A binder for this MarR family transcriptional regulator from Enterobacterales faces a mixed surface, where aliphatic and aromatic side chains lie among arginines and glutamates. Covering nonpolar groups is generally favorable, but stripping water from a charge is costly unless a partner compensates. The chemical problem is to manage both on one surface.

The target sequence: MKALIGVMNEELIRKRILAIAKGEYKPQPDEPRVWFTSMIALAQVLSENNIDLLRMMDEQKPETMTELADLSGRKLSNLSATLKTLNRHGFVRLEKNGKNVKPIALFTDFEIKIEQDITERIMKACSKGNKAA

The starting design, a helical minibinder of 94 residues: HETIDEAYERVAKQAEDLADRIRKSPEPVSPEQIKELLEIFKEFDEVKAKARKRGKGEGGAEKVKDAIALLSSALDAKIYSGLRNIEERKAAVQ

Here is the predicted structure of the unmutated complex.
Amino acid sequence: MKALIGVMNEELIRKRILAIAKGEYKPQPDEPRVWFTSMIALAQVLSENNIDLLRMMDEQKPETMTELADLSGRKLSNLSATLKTLNRHGFVRLEKNGKNVKPIALFTDFEIKIEQDITERIMKACSKGNKAA
Amino acid sequence: HETIDEAYERVAKQAEDLADRIRKSPEPVSPEQIKELLEIFKEFDEVKAKARKRGKGEGGAEKVKDAIALLSSALDAKIYSGLRNIEERKAAVQ
Repeated sequence: MKALIGVMNEELIRKRILAIAKGEYKPQPDEPRVWFTSMIALAQVLSENNIDLLRMMDEQKPETMTELADLSGRKLSNLSATLKTLNRHGFVRLEKNGKNVKPIALFTDFEIKIEQDITERIMKACSKGNKAA
Repeated sequence: HETIDEAYERVAKQAEDLADRIRKSPEPVSPEQIKELLEIFKEFDEVKAKARKRGKGEGGAEKVKDAIALLSSALDAKIYSGLRNIEERKAAVQ
């Protein structure tokens, strides 16, 4: 499963959000569905260690957080914080079952796009639909 | 009394909660949710302006920027899901 990730500064992301919401811009199928505001922000979430964790989850399919902690060699408190972050970004699903939580990796491969063409699409849409007042 | 850091945290929380609602709902984005988007952007700009006038750094602003990126991801997932539903209906009519 491959995630398509876009990186674009916050101002451009806001313009894109508004253009989409107003119906002035329609994302193409080849565009990213997961966004970060900077390479630094992306790297804080998709570190090598976190990518290894996602692949371990997909291969070993642990049933509980404790099992994943044992498999990964990570402390449970650190693991919980990491999985909350990955869940927020749509890389992990957390399924509650009573007192236990089953962590599920949604992606194991990643493509990162920083493309001037996408920026230009947004700017063109915003120049036509953007109202000064 | 709300501090600059508390204002950033509140705006970040609002953006995160809206992103979560958009992502989890099967419904299209509503006009009310568009109003929430606009208010979040306005409030973020206002907090940044207050922070600049007080000579404060942008430490709390990163949380809001991250939340705005989450909003974008939620919106893309919603629109992509809607496009697939349309194609699915067209195929079923054949």

All structures and binding effects here are predicted by computation rather than measured in a laboratory. Each variant is compared with the parent sequence, meaning the best design up to that point, and mutated positions always belong to the binder.

## Variant 1: position 80

When glutamate is introduced in place of Tyr80, predicted binding is essentially unchanged. The tyrosine, on helix 3, rests against target Arg33, whereas the glutamate only grazes it. An opposite charge nearby does not guarantee a salt bridge. The parent sequence stands.

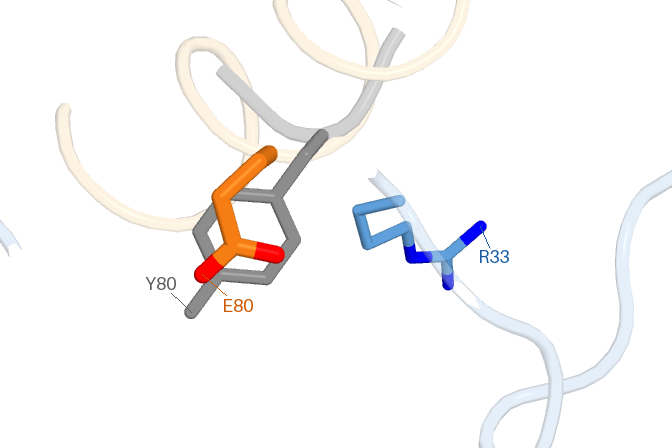
Glutamate (orange) in place of Tyr80 (gray) near target Arg33 (blue), with the old binder laid onto the new pose. In every panel, a dashed line is a polar contact in that particular model; the text follows the consensus of the predictions, so the two can differ.

## Variant 2: position 76

Serine in place of Asp76 keeps predicted affinity about the same. This helix 3 aspartate forms a salt bridge with target Arg16, hydrogen-bonds to target Trp35 and lies against target Arg33. Serine retains all three partners, with a hydrogen bond replacing the salt bridge, which may explain the tolerance. Asp76 stays.

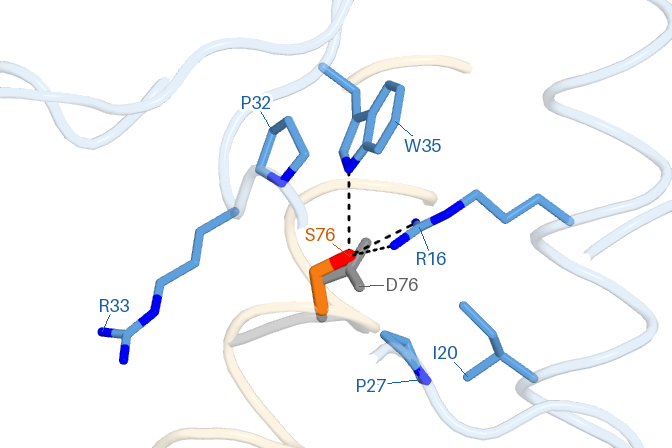
Serine in place of Asp76, with target Arg16, Arg33 and Trp35 among the residues shown.

## Variant 3: positions 41 and 68

The modeled complex suggests that leucine in place of Phe41, together with lysine in place of Ile68, loosens binding. From helix 2, Phe41 spans target Arg14, Ile17 and Leu18; leucine reaches only the last. On helix 3, Ile68 lies against target Glu10 and Arg14, while lysine makes a salt bridge with the first but brings positive charge near the second. Binder Leu38 and Phe44 also lose their contacts.

Lost packing and repulsion plausibly outweigh the new ion pair, though the two mutations cannot be judged separately. Neither is kept.

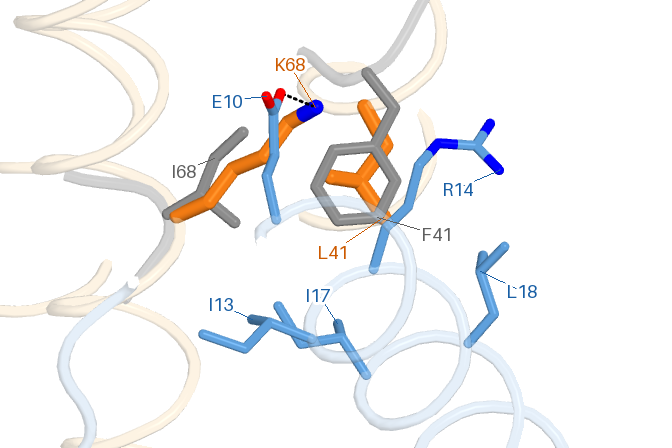
Leucine in place of Phe41 and lysine in place of Ile68, with target Glu10, Ile13, Arg14, Ile17 and Leu18.

## Variant 4: position 72

Once it has alanine in place of Ser72, the binder is predicted to bind more tightly. Both side chains sit on helix 3 against target Ile17 and Trp35, so the contacts alone do not explain the gain. A likely reason is that alanine avoids burying a hydroxyl among nonpolar groups. This variant becomes the parent sequence.

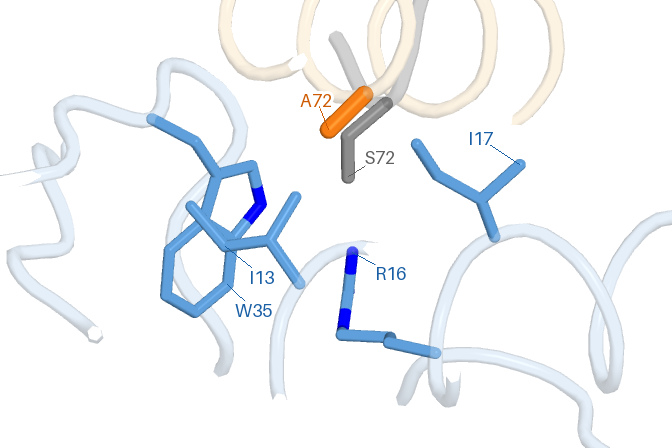
Alanine in place of Ser72, with target Ile13, Arg16, Ile17 and Trp35.

## Variant 5: positions 71 and 84

If the binder takes isoleucine in place of Leu71 and phenylalanine in place of Arg84, its complex is expected to form more readily. Arg84, in a loop, holds its positive charge near target Arg33; phenylalanine instead settles against target Ile20 and Ala21. On helix 3, Leu71 has no lasting contact, and isoleucine merely brushes target Ile17. Elsewhere, binder Ala69 reaches target Trp35, and binder Lys90 and Val93 reach target Lys22, while binder Leu38 leaves target Leu18.

Exchanging repulsion for nonpolar packing is a reasonable explanation, but neither mutation is tested alone. Both are carried forward.

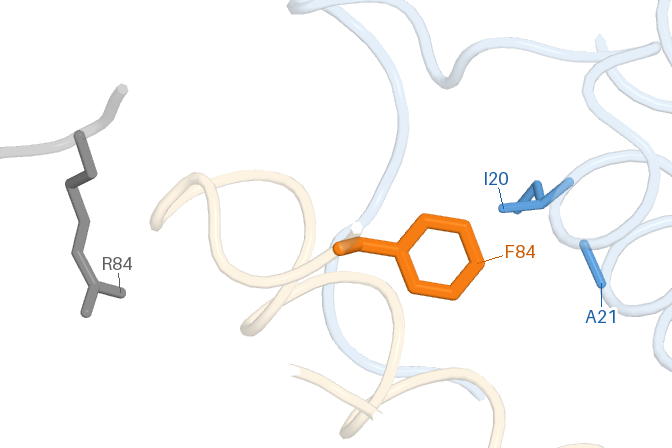
Phenylalanine in place of Arg84 near target Ile20 and Ala21, with the old binder laid onto the new pose.

## Variant 6: position 68

When tyrosine enters the parent sequence in place of Ile68, computed binding stays about level. Both residues lie against target Glu10 and Arg14. Those charged side chains have hydrocarbon stems, which an aromatic ring can apparently cover as well as a branched chain does. Ile68 remains.

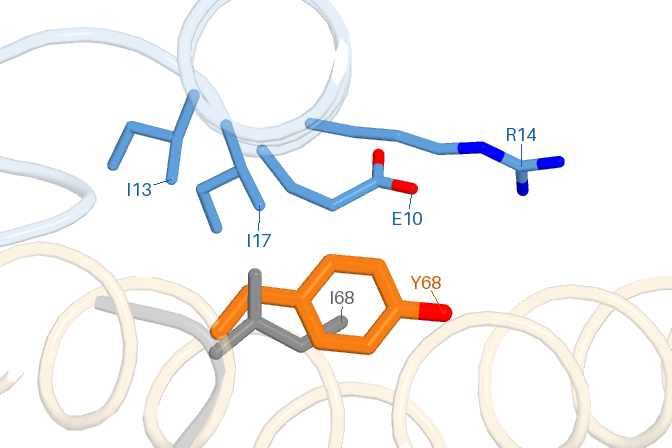
Tyrosine in place of Ile68, with target Glu10, Ile13, Arg14 and Ile17.

## Variant 7: positions 20 and 72

Threonine in place of Asp20, with glycine in place of Ala72, leaves predicted affinity about where it is. On helix 1, threonine gives up the salt bridge to target Arg88, and binder Arg23 stops packing against that residue. Glycine only skims target Ile17 and Trp35, while binder Asp76 gains contact with target Arg33. The contacts do not explain why these losses cost so little. Neither mutation is retained.

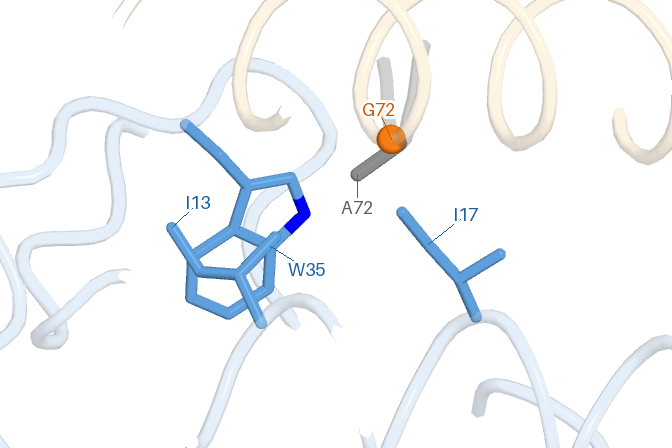
Glycine in place of Ala72, with target Ile13, Ile17 and Trp35.

## Variant 8: positions 23 and 45

Modeling suggests that histidine in place of Arg23 and glutamine in place of Asp45 together do not appreciably change binding. Arg23, on helix 1, hydrogen-bonds to the backbone of target Asn87 and Arg88; histidine bonds to the asparagine alone. On helix 2, glutamine loses the aspartate's salt bridge to target Arg14. These polar links may contribute little because water competes for them. The parent sequence is unchanged.

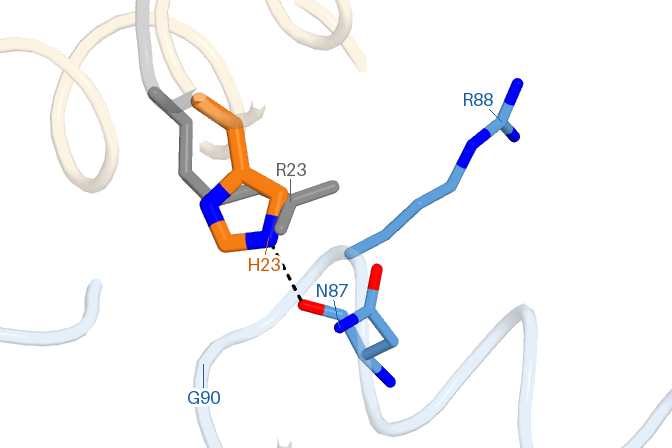
Histidine in place of Arg23, with target Asn87, Arg88 and Gly90.

## Variant 9: positions 16 and 66

With aspartate in place of Glu16 and glutamate in place of Asp66, the binder is predicted to bind much as before. The shorter acid on helix 1 still pairs with target Arg88. The longer one on helix 3 loses a hydrogen bond to target Thr37 and only brushes it and target Ala41. Exact length seems unimportant for this pair, and neither mutation is kept.

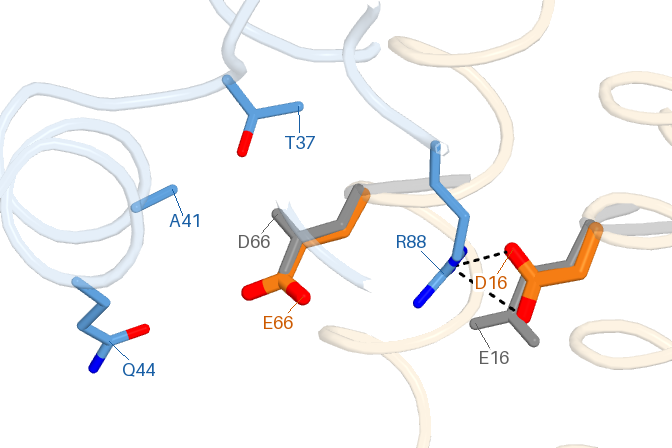
Aspartate in place of Glu16 and glutamate in place of Asp66, with target Thr37, Ala41, Gln44 and Arg88.

## Variant 10: positions 86 and 90

If helix 4 carries threonine in place of Ile86 and glutamate in place of Lys90, the complex is expected to form about as readily. Threonine trades packing against target Gly23 for glancing contacts along target Ile20 to Gly23. Glutamate, like lysine, leans on target Lys22, and it adds a backbone-to-backbone hydrogen bond with target Ala21. The charge reversal produces no salt bridge, which may be why it brings no evident benefit. The parent sequence stands.

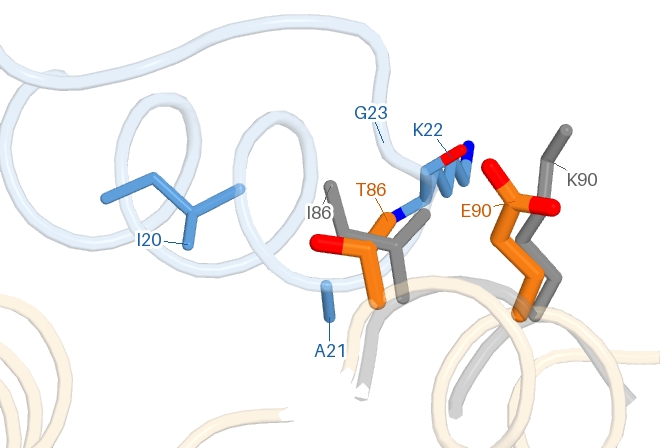
Threonine in place of Ile86 and glutamate in place of Lys90, with target Ile20, Ala21, Lys22 and Gly23.

## Variant 11: position 90

When tryptophan is introduced in place of Lys90, modeled binding is essentially unchanged. The ring keeps the contact with target Lys22 and extends to target Ala21. Perhaps this position is too exposed for extra coverage to pay. Lys90 stays.

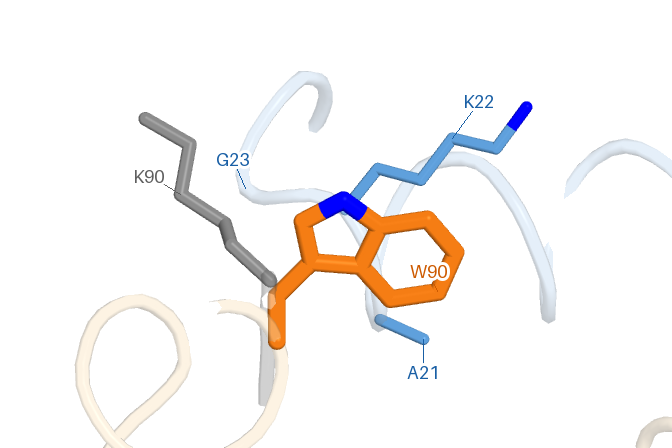
Tryptophan in place of Lys90, with target Ala21, Lys22 and Gly23.

## Variant 12: position 23

Lysine in place of Arg23 keeps computed affinity about the same. It preserves the hydrogen bond to the backbone of target Asn87, but loses the one to target Arg88 and the packing against both. As with histidine, arginine's additional contacts appear dispensable. The mutation is not carried forward.

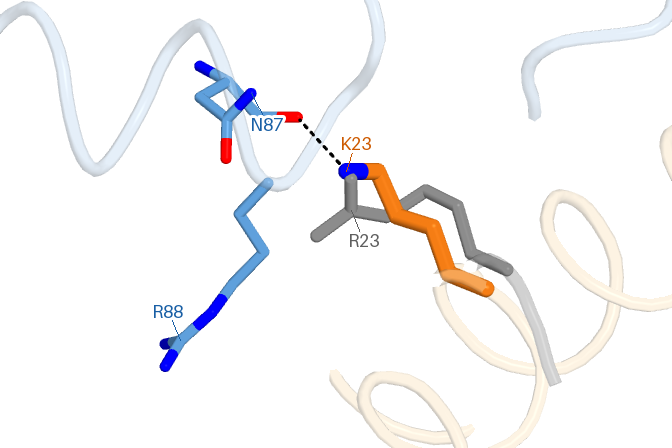
Lysine in place of Arg23, with target Asn87 and Arg88.

## Variant 13: position 76

The modeled complex suggests that asparagine in place of Asp76 makes little difference to binding. The salt bridge to target Arg16 becomes a hydrogen bond, and the bond to target Trp35 gives way to bonds with the backbone of target Pro32 and Arg33. Binder Phe41, Ala69 and Ala72 lose some packing, while binder Tyr80 gains some. Taken with serine, this implies that hydrogen bonding can serve here without a charge. Asp76 is retained.

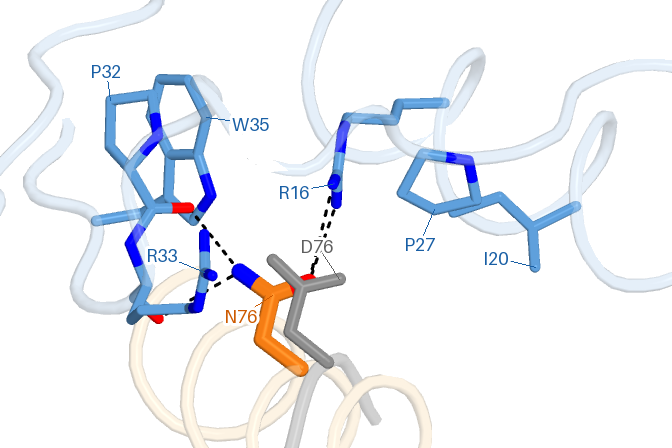
Asparagine in place of Asp76, with target Arg16, Pro32, Arg33 and Trp35 among the residues shown.

## Variant 14: position 89

Once alanine stands in place of Arg89, the binder is predicted to hold the target more tightly. The helix 4 arginine hardly meets target Ala21, whereas alanine fits against it. Binder Lys90 gains a backbone-to-backbone hydrogen bond with that same residue, and binder Tyr80 gains contact with target Pro27. The smaller side chain may let the helix seat more closely, and shedding positive charge may also help near this basic surface. This variant becomes the parent sequence.

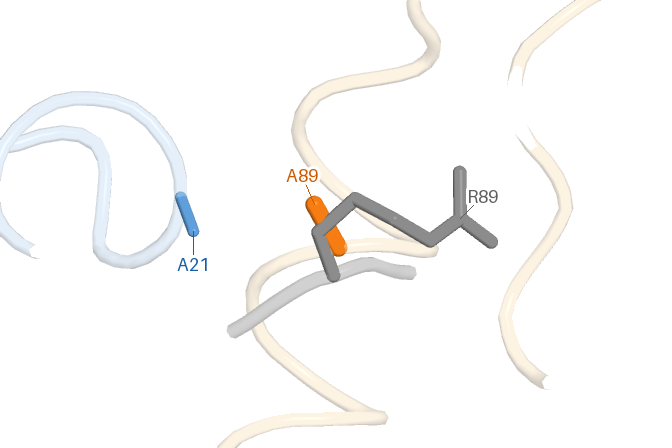
Alanine in place of Arg89, with target Ala21.

## Variant 15: position 80

If the binder takes proline in place of Tyr80, its complex is expected to form less readily. Tyrosine now lies against target Pro27, Gln28 and Arg33 and hydrogen-bonds to the glutamine's backbone. Proline keeps only the arginine contact. Binder Leu37 and Phe41 also leave target Ile17, and binder Ala69 leaves target Trp35, despite new contacts for binder Asp76 and Phe84.

Glutamate is tolerated here in an earlier parent sequence, so losing the ring may be only part of the cause. Proline lacks a backbone amide hydrogen and may distort the end of helix 3. Tyr80 stays.

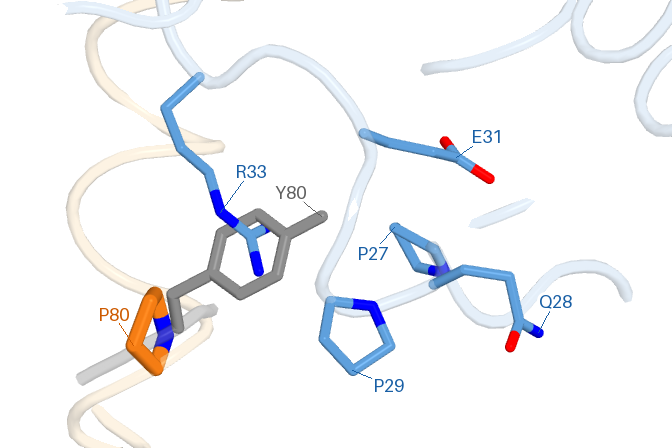
Proline in place of Tyr80, with target Pro27, Gln28, Pro29, Glu31 and Arg33.

## Variant 16: position 68

When aspartate is introduced in place of Ile68, predicted binding is greatly weakened. Isoleucine's packing against target Glu10 and Arg14 disappears, and aspartate finds no stable partner. Distant contacts go too: binder Asp20, Asp66 and Tyr80 lose their links to target Arg88, Thr37 and Pro27, respectively.

A short acid probably covers the hydrocarbon stems poorly and repels target Glu10. That reading fits the tolerance of tyrosine and the weaker prediction for the lysine-containing variant. Ile68 remains.

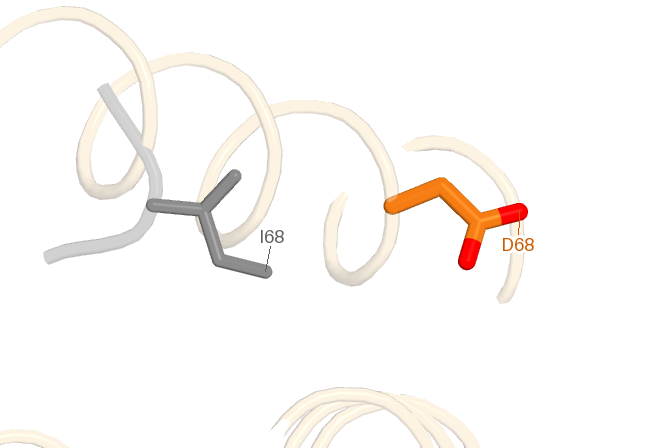
Aspartate in place of Ile68, with the old binder laid onto the new pose and no target residue near enough to draw.

## Variant 17: positions 72 and 90

Isoleucine in place of Ala72, with glutamine in place of Lys90, leaves predicted affinity essentially unchanged. Isoleucine keeps target Ile17 but exchanges target Trp35 for target Ile13, and binder Ala69 loses target Trp35 and Phe36. Glutamine retains lysine's contacts and adds a hydrogen bond to the backbone of target Lys22. Gains and losses may cancel, and neither mutation is kept.

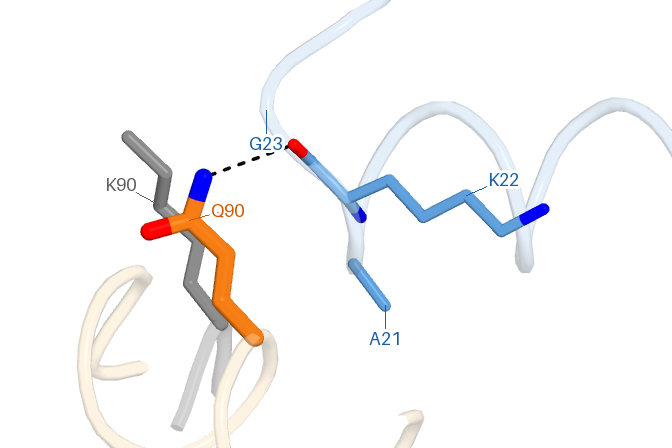
Glutamine in place of Lys90, with target Ala21, Lys22 and Gly23.

## What this target wants from a binder

The best design overall is variant 14: HETIDEAYERVAKQAEDLADRIRKSPEPVSPEQIKELLEIFKEFDEVKAKARKRGKGEGGAEKVKDAIALIASALDAKIYSGLFNIEEAKAAVQ

It carries isoleucine in place of Leu71, alanine in place of Ser72, phenylalanine in place of Arg84 and alanine in place of Arg89. Its predicted binding is far better than that of the starting design, and its interface is modeled with confidence.

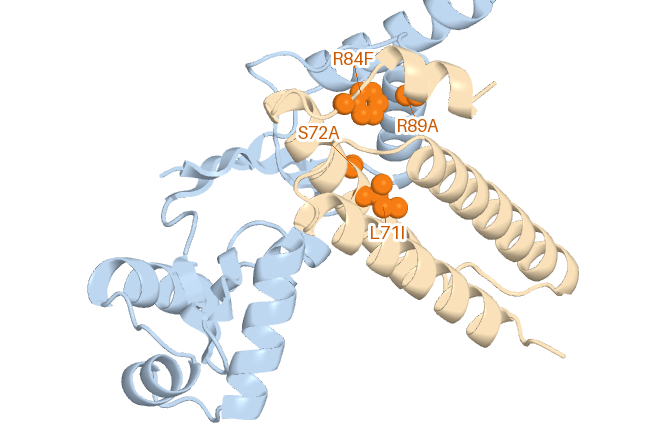
The final complex, with the target pale blue, the binder pale orange and side chains that differ from the start as orange spheres.

The predictions favor a nonpolar face against the target helix running from Glu10 to Lys22. Binder Leu37, Phe41, Ala72 and Leu75 gather around target Ile17, with position 72 faring better without serine's hydroxyl. Binder position 68 calls for a sizable, largely nonpolar side chain, such as isoleucine or tyrosine. Farther along, the favored design sets Phe84 against target Ile20 and the small Ala89 against target Ala21.

The polar contacts appear more forgiving. Binder Ser73 bonds to the backbone of target Trp35, and position 76 accepts charged or neutral hydrogen-bonding partners for target Arg16. The helix 1 contacts with target Arg88 tolerate change, as does binder position 90.

The predictions argue against aspartate at binder position 68 above all, and also against lysine there combined with leucine at 41, and proline at 80. They favor designs without arginine at 84 and 89, and they reward close nonpolar fit more consistently than additional polar contacts.